# Designing a minibinder for an archaeal eL8/eL30/eS12/Gadd45 domain

The target is a ribosomal protein eL8/eL30/eS12/Gadd45 domain-containing protein from unclassified Candidatus Bathyarchaeota.

Target sequence: MDVEKVIKSADTSGRMFLGSKKAMDAAKSGRAVVLILSSNCPPKTVNSVQRHAHLSNIPVCIYPSTSADLGMICGKPFSVSAVTIRSLSDQGLLQALERERDLAPEERK

Starting binder sequence: SDEEEEGKIQFDEEDMRYVMMVLNGELDVDVFAPYYAVVLAKKKGLPVTPAIKKKYFRITKRKVERMMAAKAAAQ

All structures and outcomes here are computed predictions, and none has been measured in an experiment.

## The patch around the target's F78

The binder's Y18, in helix 2, rests against the target's K76, P77 and F78. Would changing Y to E at position 18 hurt the binder's grip? Yes, predicted binding is far weaker. The binder adopts a different pose, with E18 forming salt bridges to the target's R15 and R86. A charged carboxylate is probably a poor replacement for a broad ring lying on proline and phenylalanine, and the new charge pairs do not make up the loss.

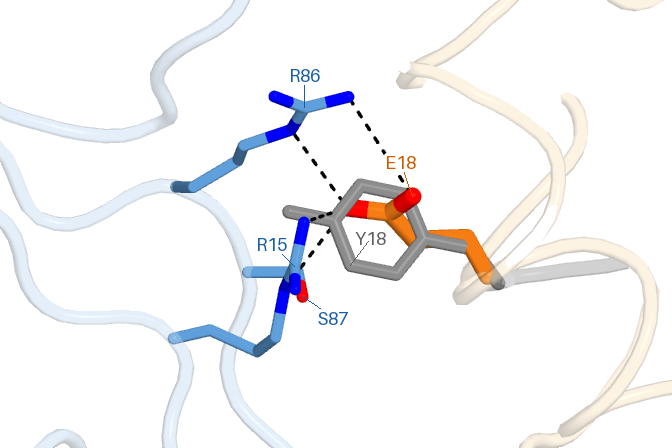
Y to E at position 18, with the old binder laid onto the new pose near target R15, R86 and S87; in close-ups the old side chain is gray, the new one orange and the target blue. Only one of the repeated predictions is pictured each time, with dashes for its possible hydrogen bonds; the discussion ignores those that don't recur across predictions.

From helix 3, the binder's V31 also leans on the target's F78. Does V to T at position 31 improve, impair or maintain binding? It likely impairs it severely, and no reliable bound arrangement emerges. Threonine has nearly the shape of valine but trades a methyl for a hydroxyl, which suggests that this contact needs to be nonpolar.

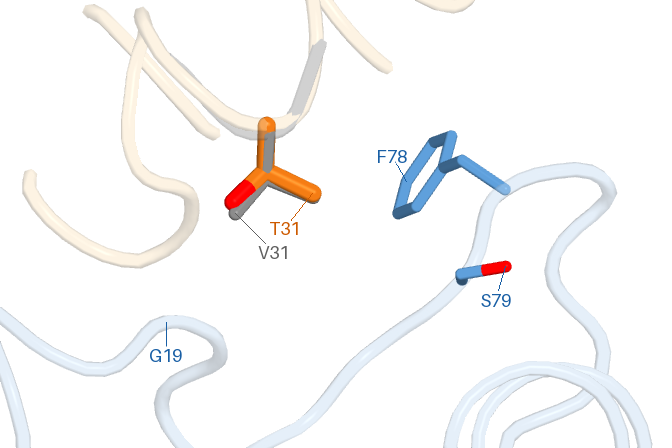
V to T at position 31, laid onto the earlier design's pose, with target G19, F78 and S79.

## The binder's loop and its neighbours

The binder's loop residue D28 makes a backbone-to-backbone hydrogen bond with the target's L18, sits against G19 and K21, and hydrogen-bonds to the backbone of S20, K21 and K22. Would D to N at position 28 disrupt binding? Yes, binding is predicted to suffer badly, and the model cannot place the binder with confidence. Backbone NH groups at the start of a helix welcome a negatively charged acceptor. Asparagine keeps the size, but loses the charge and turns one acceptor into a donor, probably spoiling that fit.

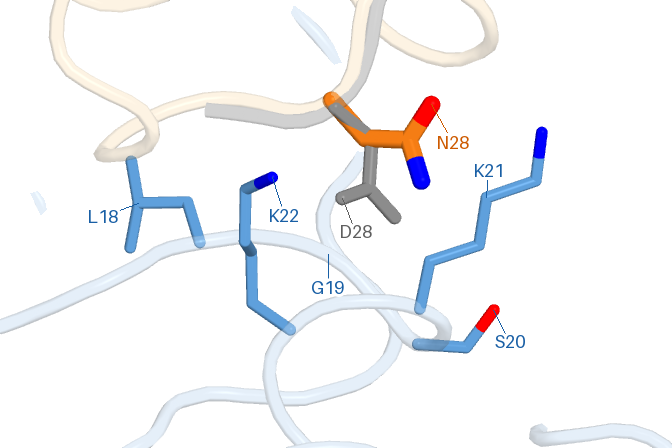
D to N at position 28, laid onto the earlier design's pose, with target L18, G19, S20, K21 and K22.

Stay with the same aspartate and its bonds to the target's L18 and S20 through K22. How does binding shift, if at all, with D to G at position 28? The prediction shifts sharply downward, leaving no dependable pose. Glycine could still make the main-chain bond to L18, so the likely loss is the side chain that caps the target's helix. Added loop flexibility may also cost something.

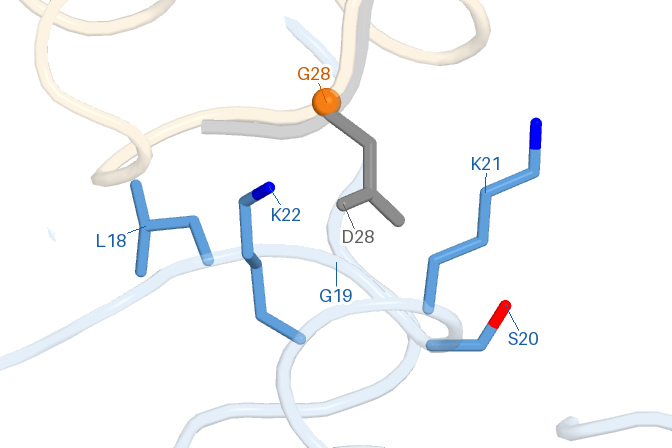
D to G at position 28, laid onto the earlier design's pose, with target L18 through K22.

Return to the binder's V31 and its contact with the target's F78. If we introduce V to W at position 31, should we expect the binder to improve? No, expect a steep decline, with no convincing docked structure. Tryptophan offers plenty of nonpolar surface but probably cannot fit the space. Taken with the threonine result, this suggests a site that needs a side chain both small and hydrophobic.

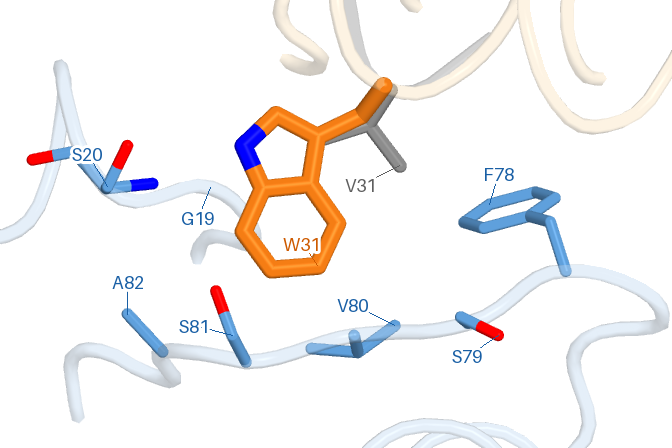
V to W at position 31, with target G19, S20 and F78 through A82.

Next door in helix 3, the binder's D30 forms a salt bridge with the target's K21. What is the expected outcome of D to N at position 30? Probably much diminished binding, and the binder's placement becomes uncertain. A neutral amide cannot form that charge pair. The cost could reflect the bridge itself or a broader need for negative charge near this lysine.

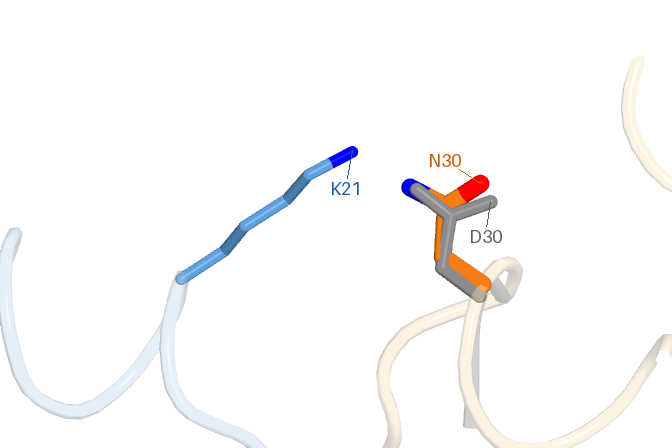
D to N at position 30, laid onto the earlier design's pose, with target K21.

Consider the binder's D28 again, seated against the backbone of the target's S20, K21 and K22. Would D to T at position 28 hurt the grip? Yes, modelled binding weakens greatly, and no trustworthy pose is found. Threonine often caps helices within proteins, but one neutral hydroxyl seems unable to do a carboxylate's work here. Asparagine, glycine and threonine all lack the charge and paired oxygens of aspartate.

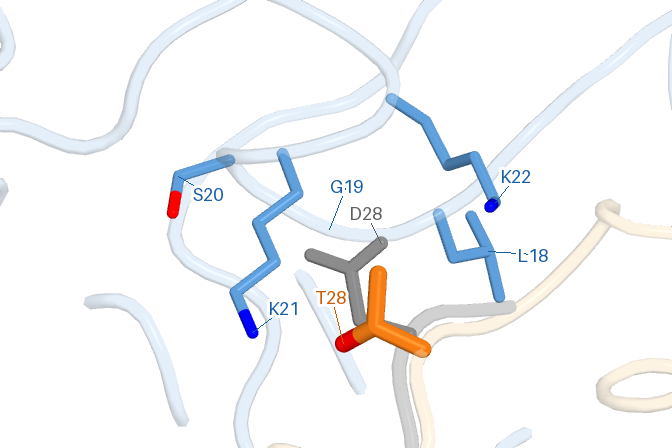
D to T at position 28, laid onto the earlier design's pose, with target L18 through K22.

Earlier in the loop, the binder's G25 only grazes the target's F17 and K22. Is G to V at position 25 likely to improve, impair or maintain binding? The model predicts heavy impairment and settles on no clear pose. Such light contacts hardly explain this. Glycine may allow a backbone turn that branched valine resists, or the added side chain may crowd the target.

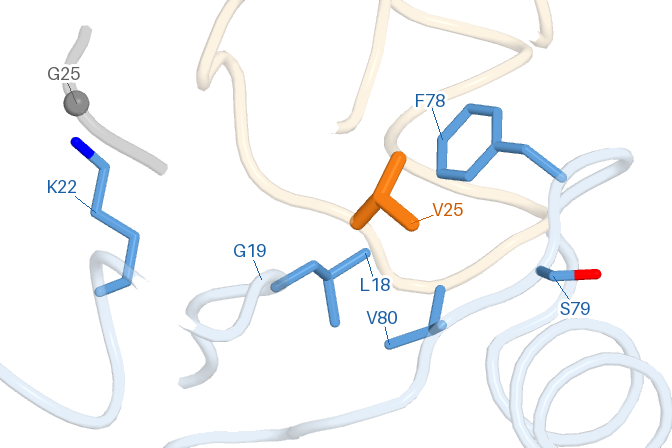
G to V at position 25, laid onto the earlier design's pose, with target L18, G19, K22, F78, S79 and V80.

## The binder's first helix

The binder's K8, in helix 1, has no steady contact with the target. Would K to E at position 8 disrupt binding? No, it enhances predicted binding, and this variant replaces the starting design as the parent sequence. E8 makes no lasting contact either, so the contacts do not explain the gain. A more negative binder might suit the lysines around the site, but that is conjecture.

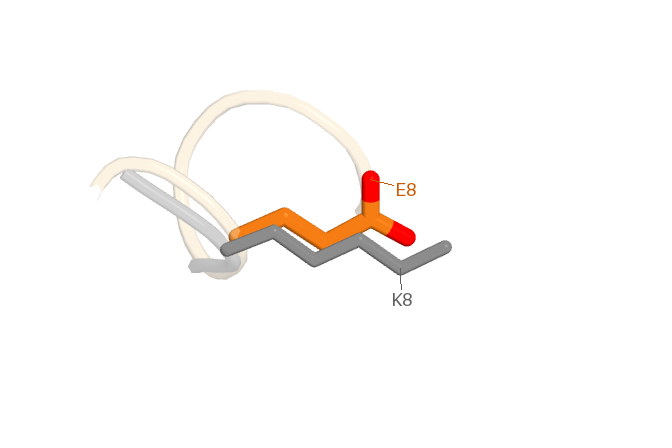
K to E at position 8, with no target residue close enough to be drawn.

## Beside the target's strand

The binder's E26 lies against the target's F17 and shares a backbone hydrogen bond with L18. Which way, if any, does binding shift with E to K at position 26? It shifts far downward in the prediction, and the complex loses any well-defined arrangement. Lysine could make the same backbone bond, so its positive charge is the likelier problem, since this stretch of the target carries R15, K21 and K22.

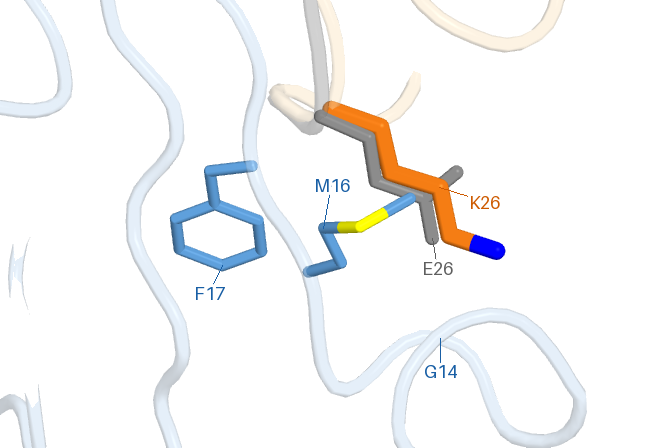
E to K at position 26, laid onto the earlier design's pose, with target G14, M16 and F17.

Start again from the binder's E26, touching the target's F17 and bonded to L18. Should we expect E to A at position 26 to improve the binder? No, expect no meaningful change, and the parent sequence keeps its glutamate. A26 preserves both the F17 contact and the backbone bond. The negative charge therefore looks dispensable, which suggests that lysine does harm through what it adds.

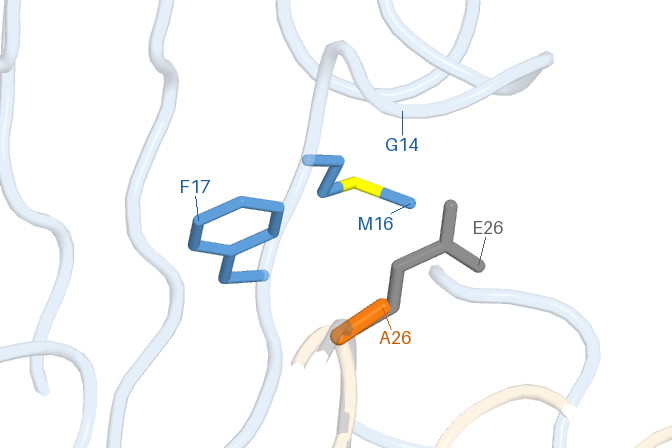
E to A at position 26, with target G14, M16 and F17.

## Around the target's P77

In helix 2, the binder's E14 just brushes the target's P77. What outcome should we expect from E to R at position 14? Probably unchanged binding, so the substitution is not carried forward. R14 holds no regular contact with the target. This position seems peripheral enough to tolerate a charge reversal, a caution against explaining everything by the binder's net charge.

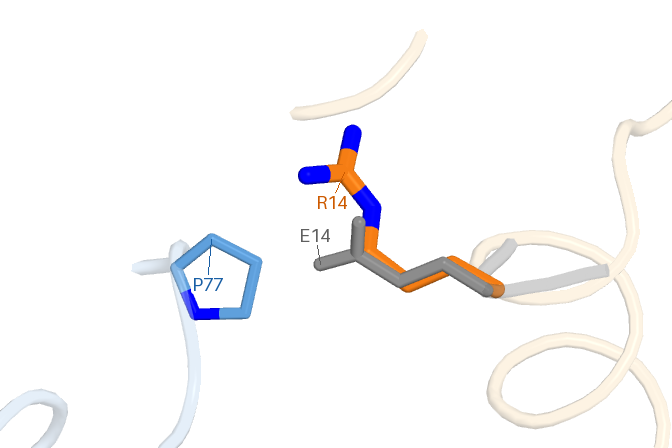
E to R at position 14, with target P77.

The binder's Y35, in helix 3, packs against the target's P77 and F78. Would Y to I at position 35 hurt the binder's hold? Yes, it is predicted to weaken binding drastically, with no credible pose remaining. Isoleucine is hydrophobic, but shorter and branched, and probably cannot cover those two rings as a flat aromatic side chain does.

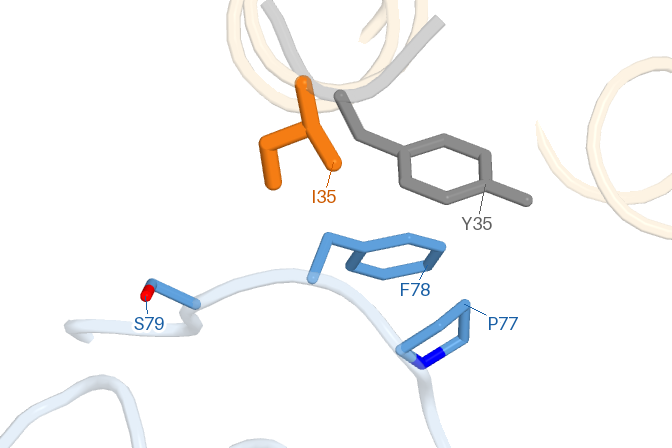
Y to I at position 35, laid onto the earlier design's pose, with target P77, F78 and S79.

## The target's F17 and F78

The parent sequence still has E26 against the target's F17, with its backbone bonded to L18. Does E to Y at position 26 improve, impair or maintain binding? It likely improves it, and Y26 joins E8 in the parent sequence. Both interactions persist, and an aromatic ring plausibly gives F17 a better packing partner than glutamate or alanine, without lysine's charge. The binder's K61 also no longer sits close to the target's K21, so relief of that repulsion may contribute.

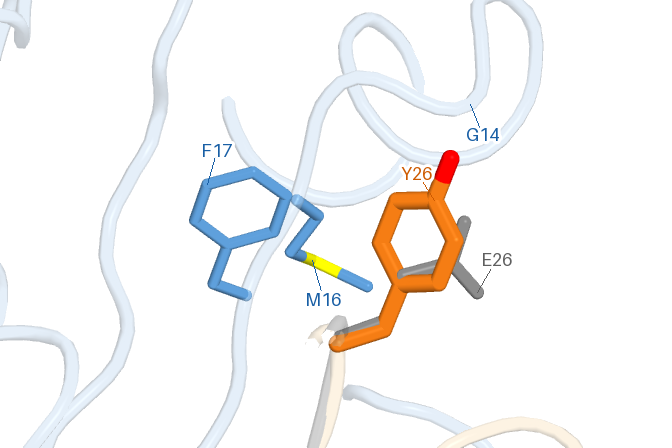
E to Y at position 26, with target G14, M16 and F17.

With Y26 in place, the binder's Y35 still rests on the target's P77 and F78. Would Y to I at position 35 disrupt binding in this background? Yes, computed binding again falls a long way, and the pose is unresolved. The gain at position 26 apparently cannot compensate for losing the ring on this separate patch.

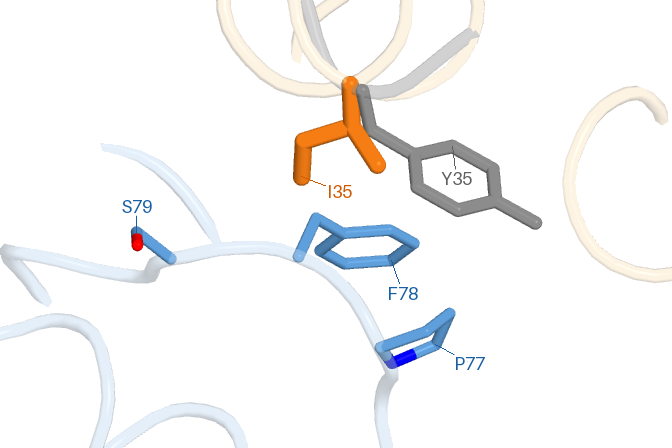
Y to I at position 35 in the Y26 background, laid onto the earlier design's pose, with target P77, F78 and S79.

The binder's loop residue L27 touches the target's L18 and F78. How does binding shift, if at all, with L to Y at position 27? The prediction stays about level, and the parent sequence retains leucine. Y27 keeps both contacts, while the binder's M21 loses its contact with the target's K76. There seems to be room for a ring here, though any extra packing may be offset by that loss.

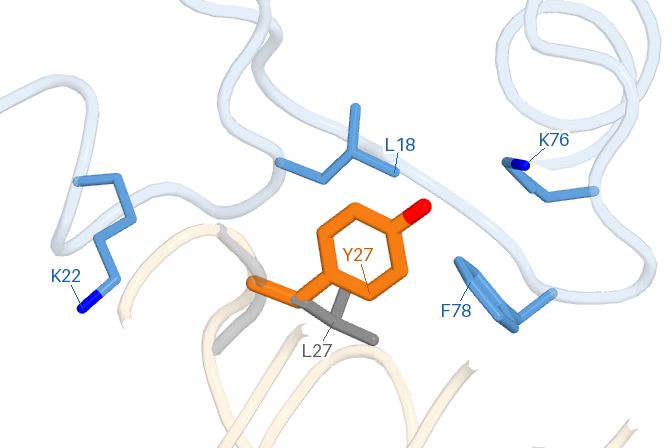
L to Y at position 27, with target L18, K22, K76 and F78.

## What this target wants from a binder

The best design overall carries K to E at position 8 and E to Y at position 26. Its predicted binding is far better than that of the starting design, and its interface is modelled with confidence.

Final binder sequence: SDEEEEGEIQFDEEDMRYVMMVLNGYLDVDVFAPYYAVVLAKKKGLPVTPAIKKKYFRITKRKVERMMAAKAAAQ

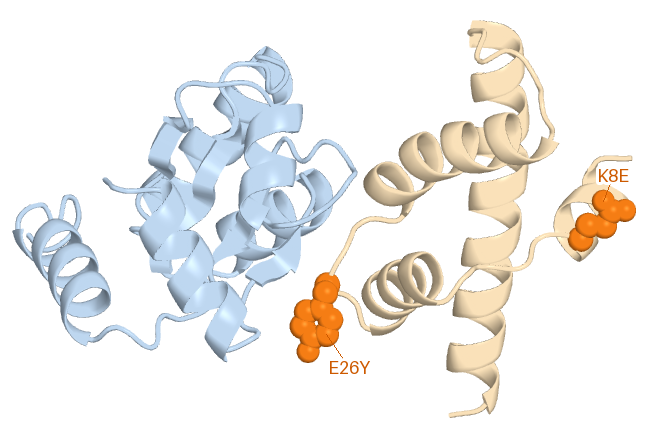
The whole final complex, with the target pale blue, the binder pale orange and the side chains that differ from the start as orange spheres.

The predictions favor a nonpolar cluster around the target's P77 and F78, with aromatic rings at binder positions 18 and 35, a small hydrophobic valine at 31, and leucine or tyrosine at 27. The binder's M21 adds a contact with the target's K76, although it is never varied here.

They also favor a loop whose backbone pairs with the target's L18 at binder positions 26 and 28. Tyrosine does best of the residues tried at 26, against the target's F17, while 28 calls for aspartate to meet the backbone of the target's S20 through K22. Glycine at 25 and aspartate at 30 are worth keeping, even though the latter's salt bridge is not among the final modelled contacts. Away from the interface, glutamate is preferred to lysine at 8, for reasons that remain unclear.

The changes to avoid, on these predictions, are replacing the ring at 18 with an acid or the ring at 35 with a branched chain, adding polarity or bulk at 31, neutralizing 28 or 30, and placing valine at 25 or lysine at 26.